Designing a nanobody against ribosomal protein bS6

The target is small ribosomal subunit protein bS6: MRHYEVMVILDPDLEERAVSPLIETFLAVVRNGGGKVEKVDTWGRRRLSYEINKKPEGIYSVIDINATPDVVKELDRQLNLNESVLRTKVLRPETH

The starting nanobody, numbered sequentially along its chain, is: EVQLVESGGGLVQAGGSLRLSCVASGITLSKGINAWYRQPPGNERDWVATILNGIPYYADSVKGRFTVSRDNAKNTLYLQMNSLEPEDTATYYCWDFKHVIWGQGTLVTVSS

Predicted starting complex, target first:
Amino acid sequence: MRHYEVMVILDPDLEERAVSPLIETFLAVVRNGGGKVEKVDTWGRRRLSYEINKKPEGIYSVIDINATPDVVKELDRQLNLNESVLRTKVLRPETH
Amino acid sequence: EVQLVESGGGLVQAGGSLRLSCVASGITLSKGINAWYRQPPGNERDWVATILNGIPYYADSVKGRFTVSRDNAKNTLYLQMNSLEPEDTATYYCWDFKHVIWGQGTLVTVSS
């Protein structure tokens, strides 16, 4: 088990009431693999430095988890397959 | 018209089994994110299970007892519920993420 921060940038055109269910779906990937979700912090719409898929904004969410590397790989894989996910970044706070 | 219609609910004794169905019309389920949620009497709607890219995921409270599946030819999402407990009593809802729609629900009552 290691601590990870997973930053997710979601499609700003996503309906507001669909944001929480989508995040919950990805949290289920973590929990189903035996990981633990420590914190979810959703920052709302923020302007991007450069457009992603011609969208100047994104919905930022940061997910703090404790999980095995295999669980994090599966989470990242699922995030990258979803068309409403513009970008992901997986960080381990201890390593920079 | 776009609809999700749940069925298969009813009264069952603890330890029993039920299979819920959610038939979609006006939309196609085959590559989407589809989920089951449930709302116990007087409580908030809770997540139960999701199919994401063909892979099932479950809440801890139902893992090992419930199985979610999708029959794309019938445009139908299923929830097989085994080893039912009184705490599983709720109205069960089908959810389609892409179109942001719920079904009207099917009531499951588990008696002790």

All structures and binding outcomes here are computed by a model, and none has been measured.

1. What happens when the nanobody takes L52F and I55N together in CDR2? Predicted affinity falls relative to the parent, the best design so far, which here is the starting one. In the parent, L52 rests against the target's helical residues T25, F26 and Q78, while I55 only grazes its E74, R77 and Q78. The candidate cannot be placed reliably on the target. A rigid phenyl ring may fit poorly where leucine sits, but the change to a polar side chain at 55 could also be responsible.

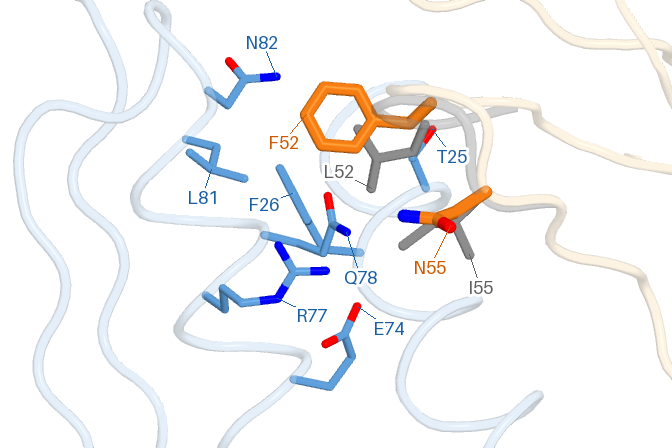
L52F and I55N are laid onto the parent's pose near target residues T25, F26, E74, R77 and Q78, with old side chains gray, new ones orange and the target's residues blue. Only one of the repeated predictions is pictured each time, with dashes for its possible hydrogen bonds; a bond that most other predictions lack is treated as absent in the text.

2. How does N53L, also in CDR2, fare? It lowers predicted affinity. The parent's N53 forms a hydrogen bond with target Q78 and lies against target L81, whereas the candidate has no dependable pose. Leucine is close to asparagine in size and might seem a good neighbor for L81, but its side chain cannot form hydrogen bonds. Losing the polar link to Q78 is a likely cause.

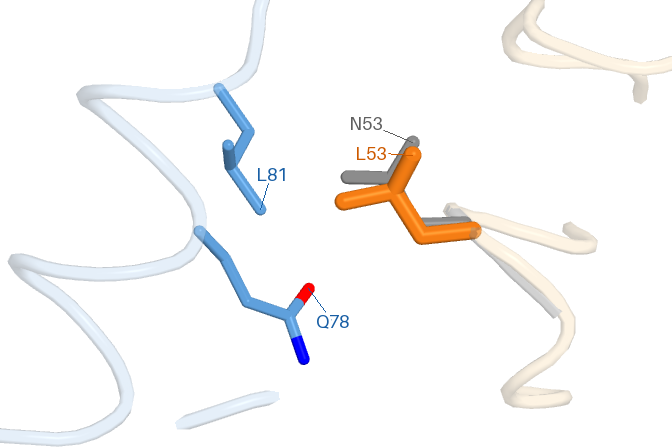
N53L is shown with target residues Q78 and L81.

3. What comes of pairing I33T in CDR1 with V100E in CDR3? Predicted affinity falls, and the binding position becomes uncertain. The parent's I33 brushes the target's L22, T25 and N82, and its V100 leans on the target's E15, R17 and A18. A glutamate at 100 could pair with R17, but it could also be repelled by E15. Threonine meanwhile makes position 33 smaller and more polar, so the two effects cannot be separated.

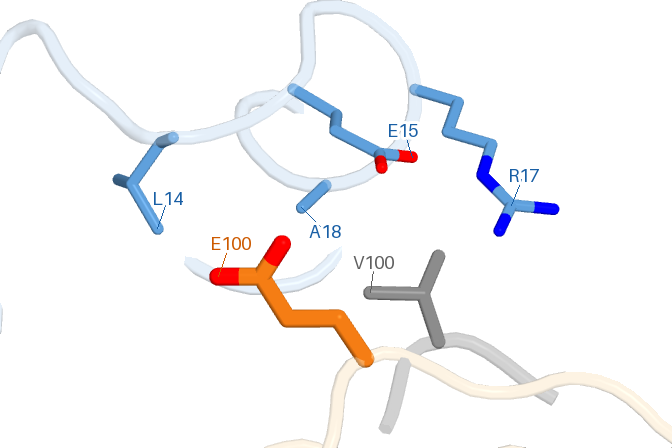
V100E is shown with target residues L14, E15, R17 and A18.

4. And P56Y, which puts an aromatic ring in CDR2? Predicted affinity holds about level, and the parent is kept. Like the proline before it, the tyrosine makes only glancing contact with target N32. Elsewhere, the nanobody's framework W47 loses touch with target E24. Position 56 appears to lie at the rim of the interface, where a larger side chain finds little to hold.

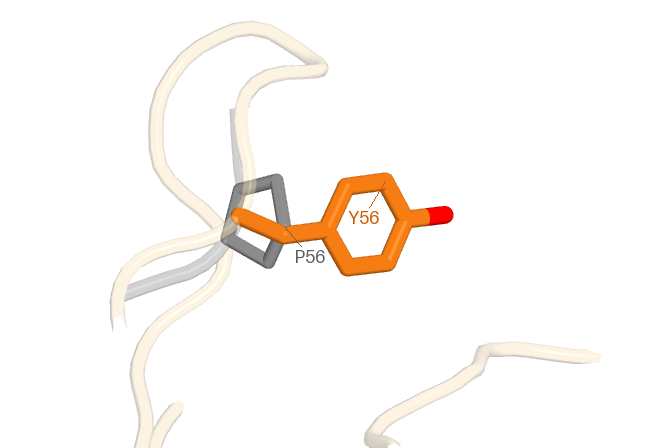
P56Y is shown, with no target residue close enough to be drawn.

5. What does I33S do on its own? Predicted affinity falls. The isoleucine's light contact with the target's L22, T25 and N82 makes it look dispensable, yet with serine the model finds no convincing complex. Those faint contacts hardly explain the result. Isoleucine may also support the nanobody's own loops in a way that a small polar residue cannot.

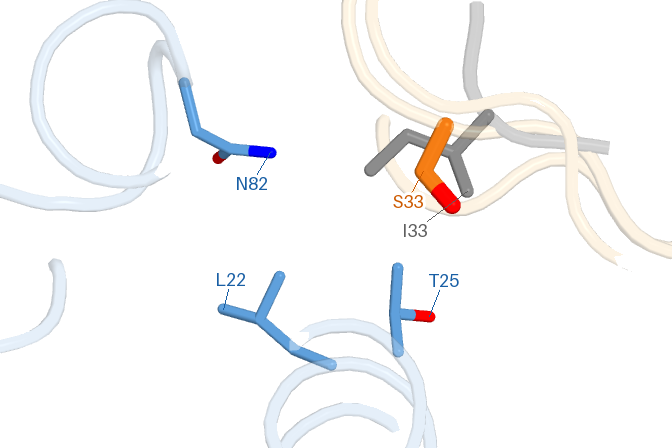
I33S is shown with target residues L22, T25 and N82.

6. Which way do L52H and Y57K move the design? The pair brings predicted affinity down and leaves the pose unresolved. In the parent, these CDR2 residues cover adjoining patches of the target: L52 meets T25, F26 and Q78, and Y57 meets A28, V29 and N32. Much of that surface is nonpolar, so a polar histidine ring and a charged lysine may both be poor matches, though neither is tested alone.

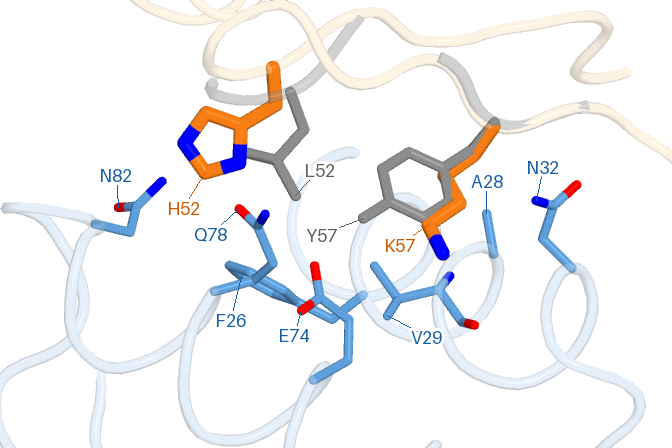
L52H and Y57K are laid onto the parent's pose near target residues F26, A28, V29, N32 and Q78.

7. What about the conservative mutation I33V? Here too predicted affinity falls. Valine keeps isoleucine's branched, hydrophobic character and is only one carbon smaller, yet the parent's pose, with I33 skimming the target's L22, T25 and N82, gives way to an uncertain one. Polarity alone therefore cannot account for the behavior of this position. Serine, threonine and valine are all smaller than isoleucine, which suggests that filling the space matters.

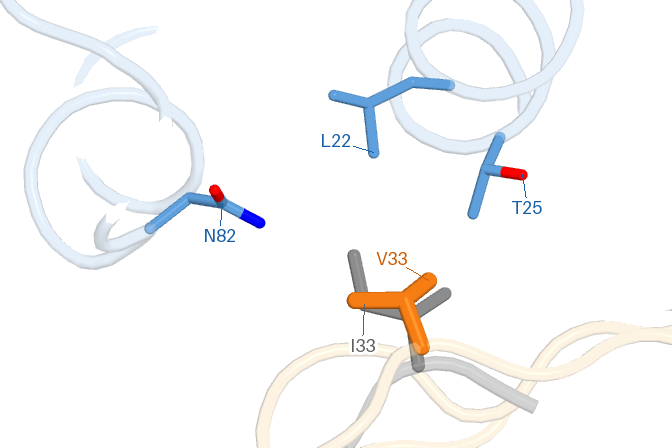
I33V is shown with target residues L22, T25 and N82.

8. How do Y57L in CDR2 and V100I in CDR3 work out together? Predicted affinity rises, and this candidate becomes the parent. L57 takes over the tyrosine's contacts with the target's A28, V29 and N32, and I100 keeps the valine's with E15, R17 and A18. Since the partners are unchanged, the gain may come from a closer fit. Leucine could suit the small hydrophobic A28 and V29, and isoleucine offers slightly more surface than valine, but the credit belongs to the pair.

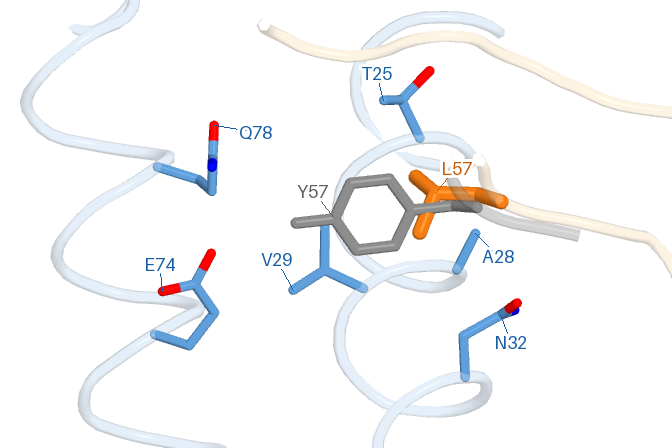
Y57L is shown with target residues T25, A28, V29, N32, E74 and Q78.

9. With that parent in hand, what is the effect of L52M? Predicted affinity falls sharply. L52 now sits against the target's T25 and Q78, and with methionine in its place no trustworthy pose emerges. Both side chains are hydrophobic and similar in volume, but methionine is longer, unbranched and more flexible. The site seems to depend on leucine's compact shape as well as its nonpolar character.

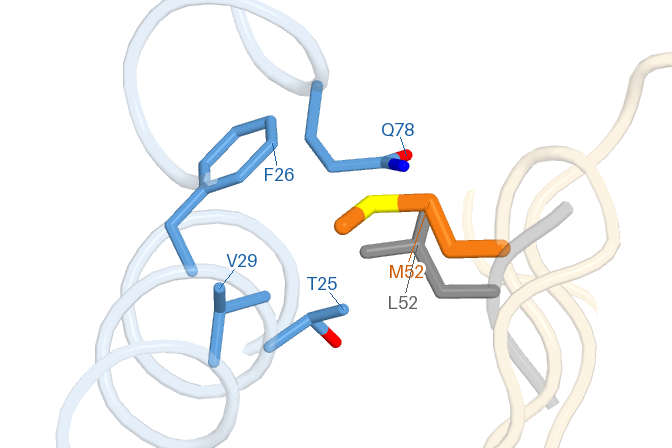
L52M is shown with target residues T25, F26, V29 and Q78.

10. What follows from placing two aromatics in CDR2, I55Y and L57W? The result is a steep fall in predicted affinity. The parent's I55 lies just within reach of the target's E74, R77 and Q78, and its L57 is seated on A28, V29 and N32. The candidate has no settled position. The larger rings may crowd these helical surfaces, although tyrosine was accommodated at 57 in the starting design and either mutation could be the cause.

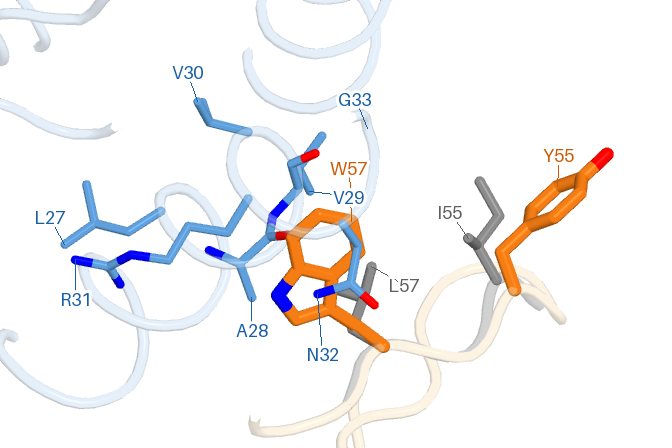
L57W and I55Y are laid onto the parent's pose near target residues A28, V29, R31 and N32.

11. How does the design respond to G54D, which adds a negative charge to CDR2? Predicted affinity rises, and the mutation is carried forward. Neither glycine nor aspartate makes lasting contact with the target, so the visible changes lie elsewhere. The nanobody's L52 regains target F26, and its F97 trades target L14 for P21. Aspartate may steady the CDR2 turn, since it allows less backbone freedom than glycine, but the contacts do not establish a cause.

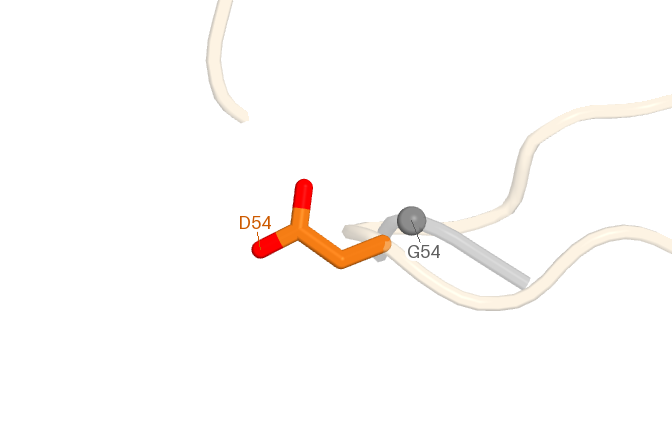
G54D is shown, with no target residue near enough to be drawn.

12. What do L52M and L57W do to this new parent? Together they send predicted affinity far down. The parent's leucines lie against the target's T25, F26 and Q78 (from 52) and A28, V29 and N32 (from 57), while the candidate's placement is doubtful. Methionine at 52 was already costly in an earlier parent, so this result says little about tryptophan at 57, except that it does not rescue the design.

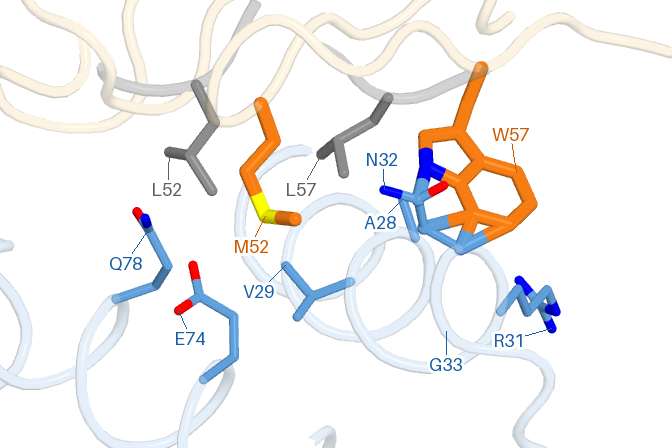
L57W and L52M are shown with target residues A28, V29, N32 and Q78.

13. What if L52M is made alone, now that D54 is present? Again predicted affinity falls heavily. The parent's fit of L52 against the target's T25, F26 and Q78 is replaced by no credible pose. Methionine is thus enough to cause a large loss without the tryptophan. Seeing this in two parents strengthens the inference that shape matters at 52.

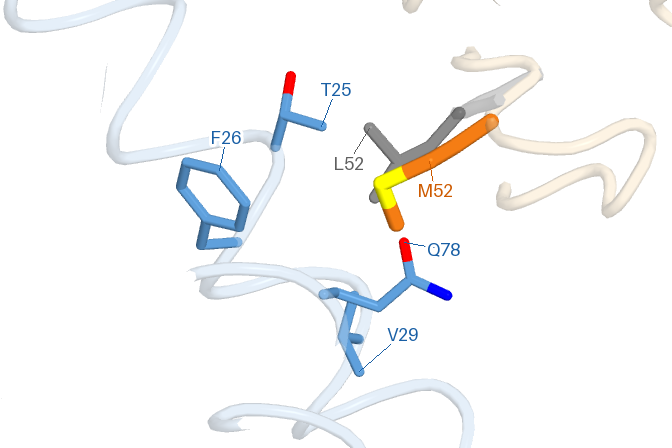
L52M is shown with target residues T25, F26, V29 and Q78.

14. Where do the neighboring mutations L52E and N53Q lead? To a large fall in predicted affinity, with the binding mode left undefined. Glutamate puts a charge where leucine met the target's T25, F26 and Q78, and burying it beside a phenyl ring would probably be costly. Glutamine retains the amide with which N53 bonds to target Q78, but holds it one carbon farther out. Either change might disrupt the fit.

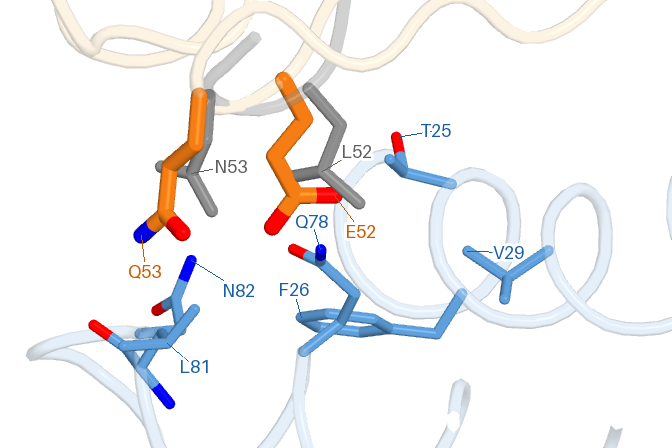
L52E and N53Q are laid onto the parent's pose near target residues T25, F26, Q78 and L81.

15. What does I100W in CDR3 bring? Predicted affinity rises sharply, making this candidate the parent. I100 had been touching the target's E15 and R17, whereas W100 lies against R17 and A18. A broad indole ring can cover alanine and the long side chain of arginine, which may explain part of the gain. Changes elsewhere could contribute too: the nanobody's K98 forms a salt bridge with E83 in a target loop, and its N53 recovers contact with target L81, although its F97 lets go of target P21.

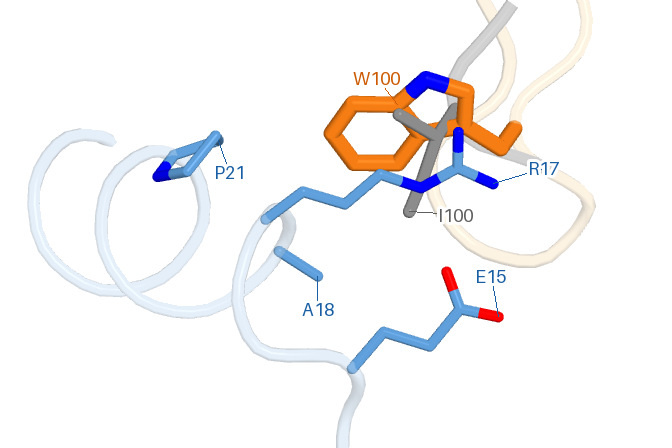
I100W is shown with target residues E15, R17, A18 and P21.

16. What does an aromatic ring do in CDR2, through N53F? It makes predicted affinity fall a long way. The parent's N53 has both its hydrogen bond to target Q78 and its contact with L81, but the candidate cannot be positioned with any certainty. Phenylalanine, like leucine earlier, has no side-chain group that can make that bond. A hydrophobic partner for L81 apparently does not compensate for losing the short amide.

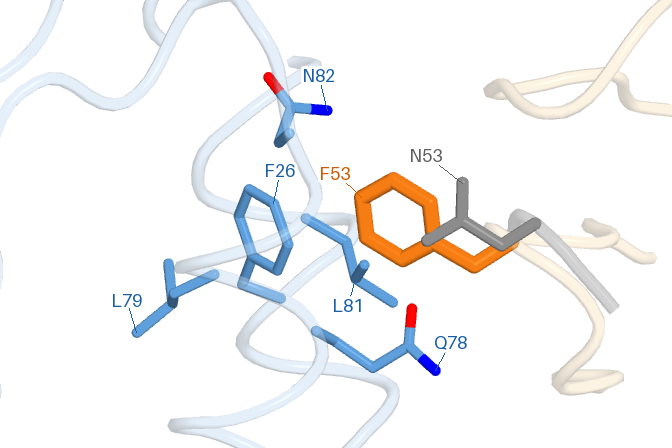
N53F is laid onto the parent's pose near target residues F26, Q78, L81 and N82.

17. How do I33W in CDR1 and Y58H in CDR2 turn out? Predicted affinity falls steeply, and the model gives no firm pose. In this parent I33 presses against target T25, and tryptophan may be too bulky for that space. Y58 bonds to target N32 through its backbone, which histidine could in principle do as well. That makes position 33 the more tempting explanation, but this candidate cannot rule out a role for the tyrosine ring.

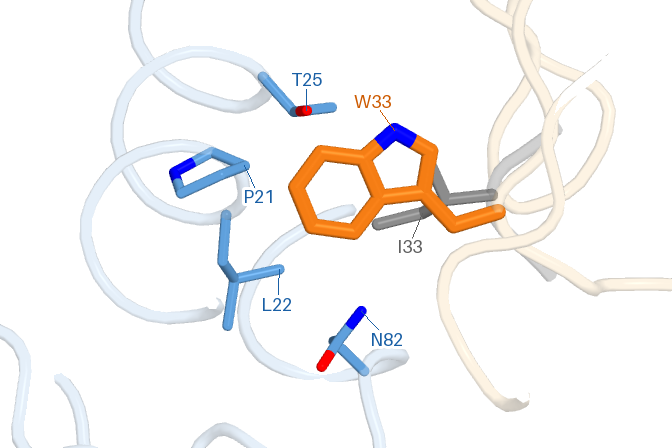
I33W is laid onto the parent's pose near target residues P21, L22, T25 and N82.

The best design overall is candidate 15, which differs from the start by G54D, Y57L and V100W. Its predicted affinity is far higher than the starting nanobody's, and its interface is modelled with confidence.

Its sequence is: EVQLVESGGGLVQAGGSLRLSCVASGITLSKGINAWYRQPPGNERDWVATILNDIPLYADSVKGRFTVSRDNAKNTLYLQMNSLEPEDTATYYCWDFKHWIWGQGTLVTVSS

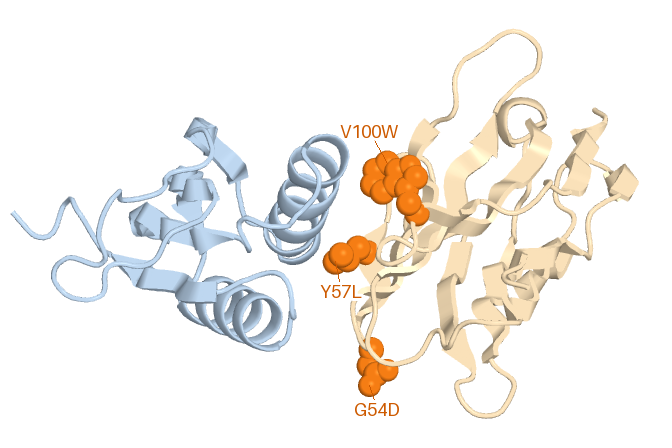
The whole final complex is shown with the target pale blue, the nanobody pale orange and the side chains that differ from the start as orange spheres.

Against this mostly helical face of bS6, the predictions favor a closely fitted CDR2. Leucine at nanobody position 52 suits the target's T25, F26 and Q78, and asparagine at 53 supplies a hydrogen bond to Q78 while touching L81. I55 lies against the target's V29 and Q78, and Y58 bonds to its N32 through the backbone. Leucine at 57 covers the target's A28, V29 and N32, though its predicted benefit is seen only together with V100I. Aspartate is favored over glycine at 54, apparently indirectly. Beside this loop, the nanobody's I33 meets target T25 and its framework W47 meets target A28.

In CDR3, the predictions favor a large aromatic side chain, tryptophan, at 100, over the target's R17 and A18. It is accompanied by F97 against the target's A18 and L22 and by K98 paired with its E83, though neither position is varied here.

The predictions argue against shrinking I33, putting a hydrophobic residue at 53, or replacing L52, even with methionine. Tryptophan at 33 or 57, lysine at 57, glutamate at 100, histidine at 58 and replacements for I55 appear only in paired mutations that lower predicted affinity, so the case against each is weaker.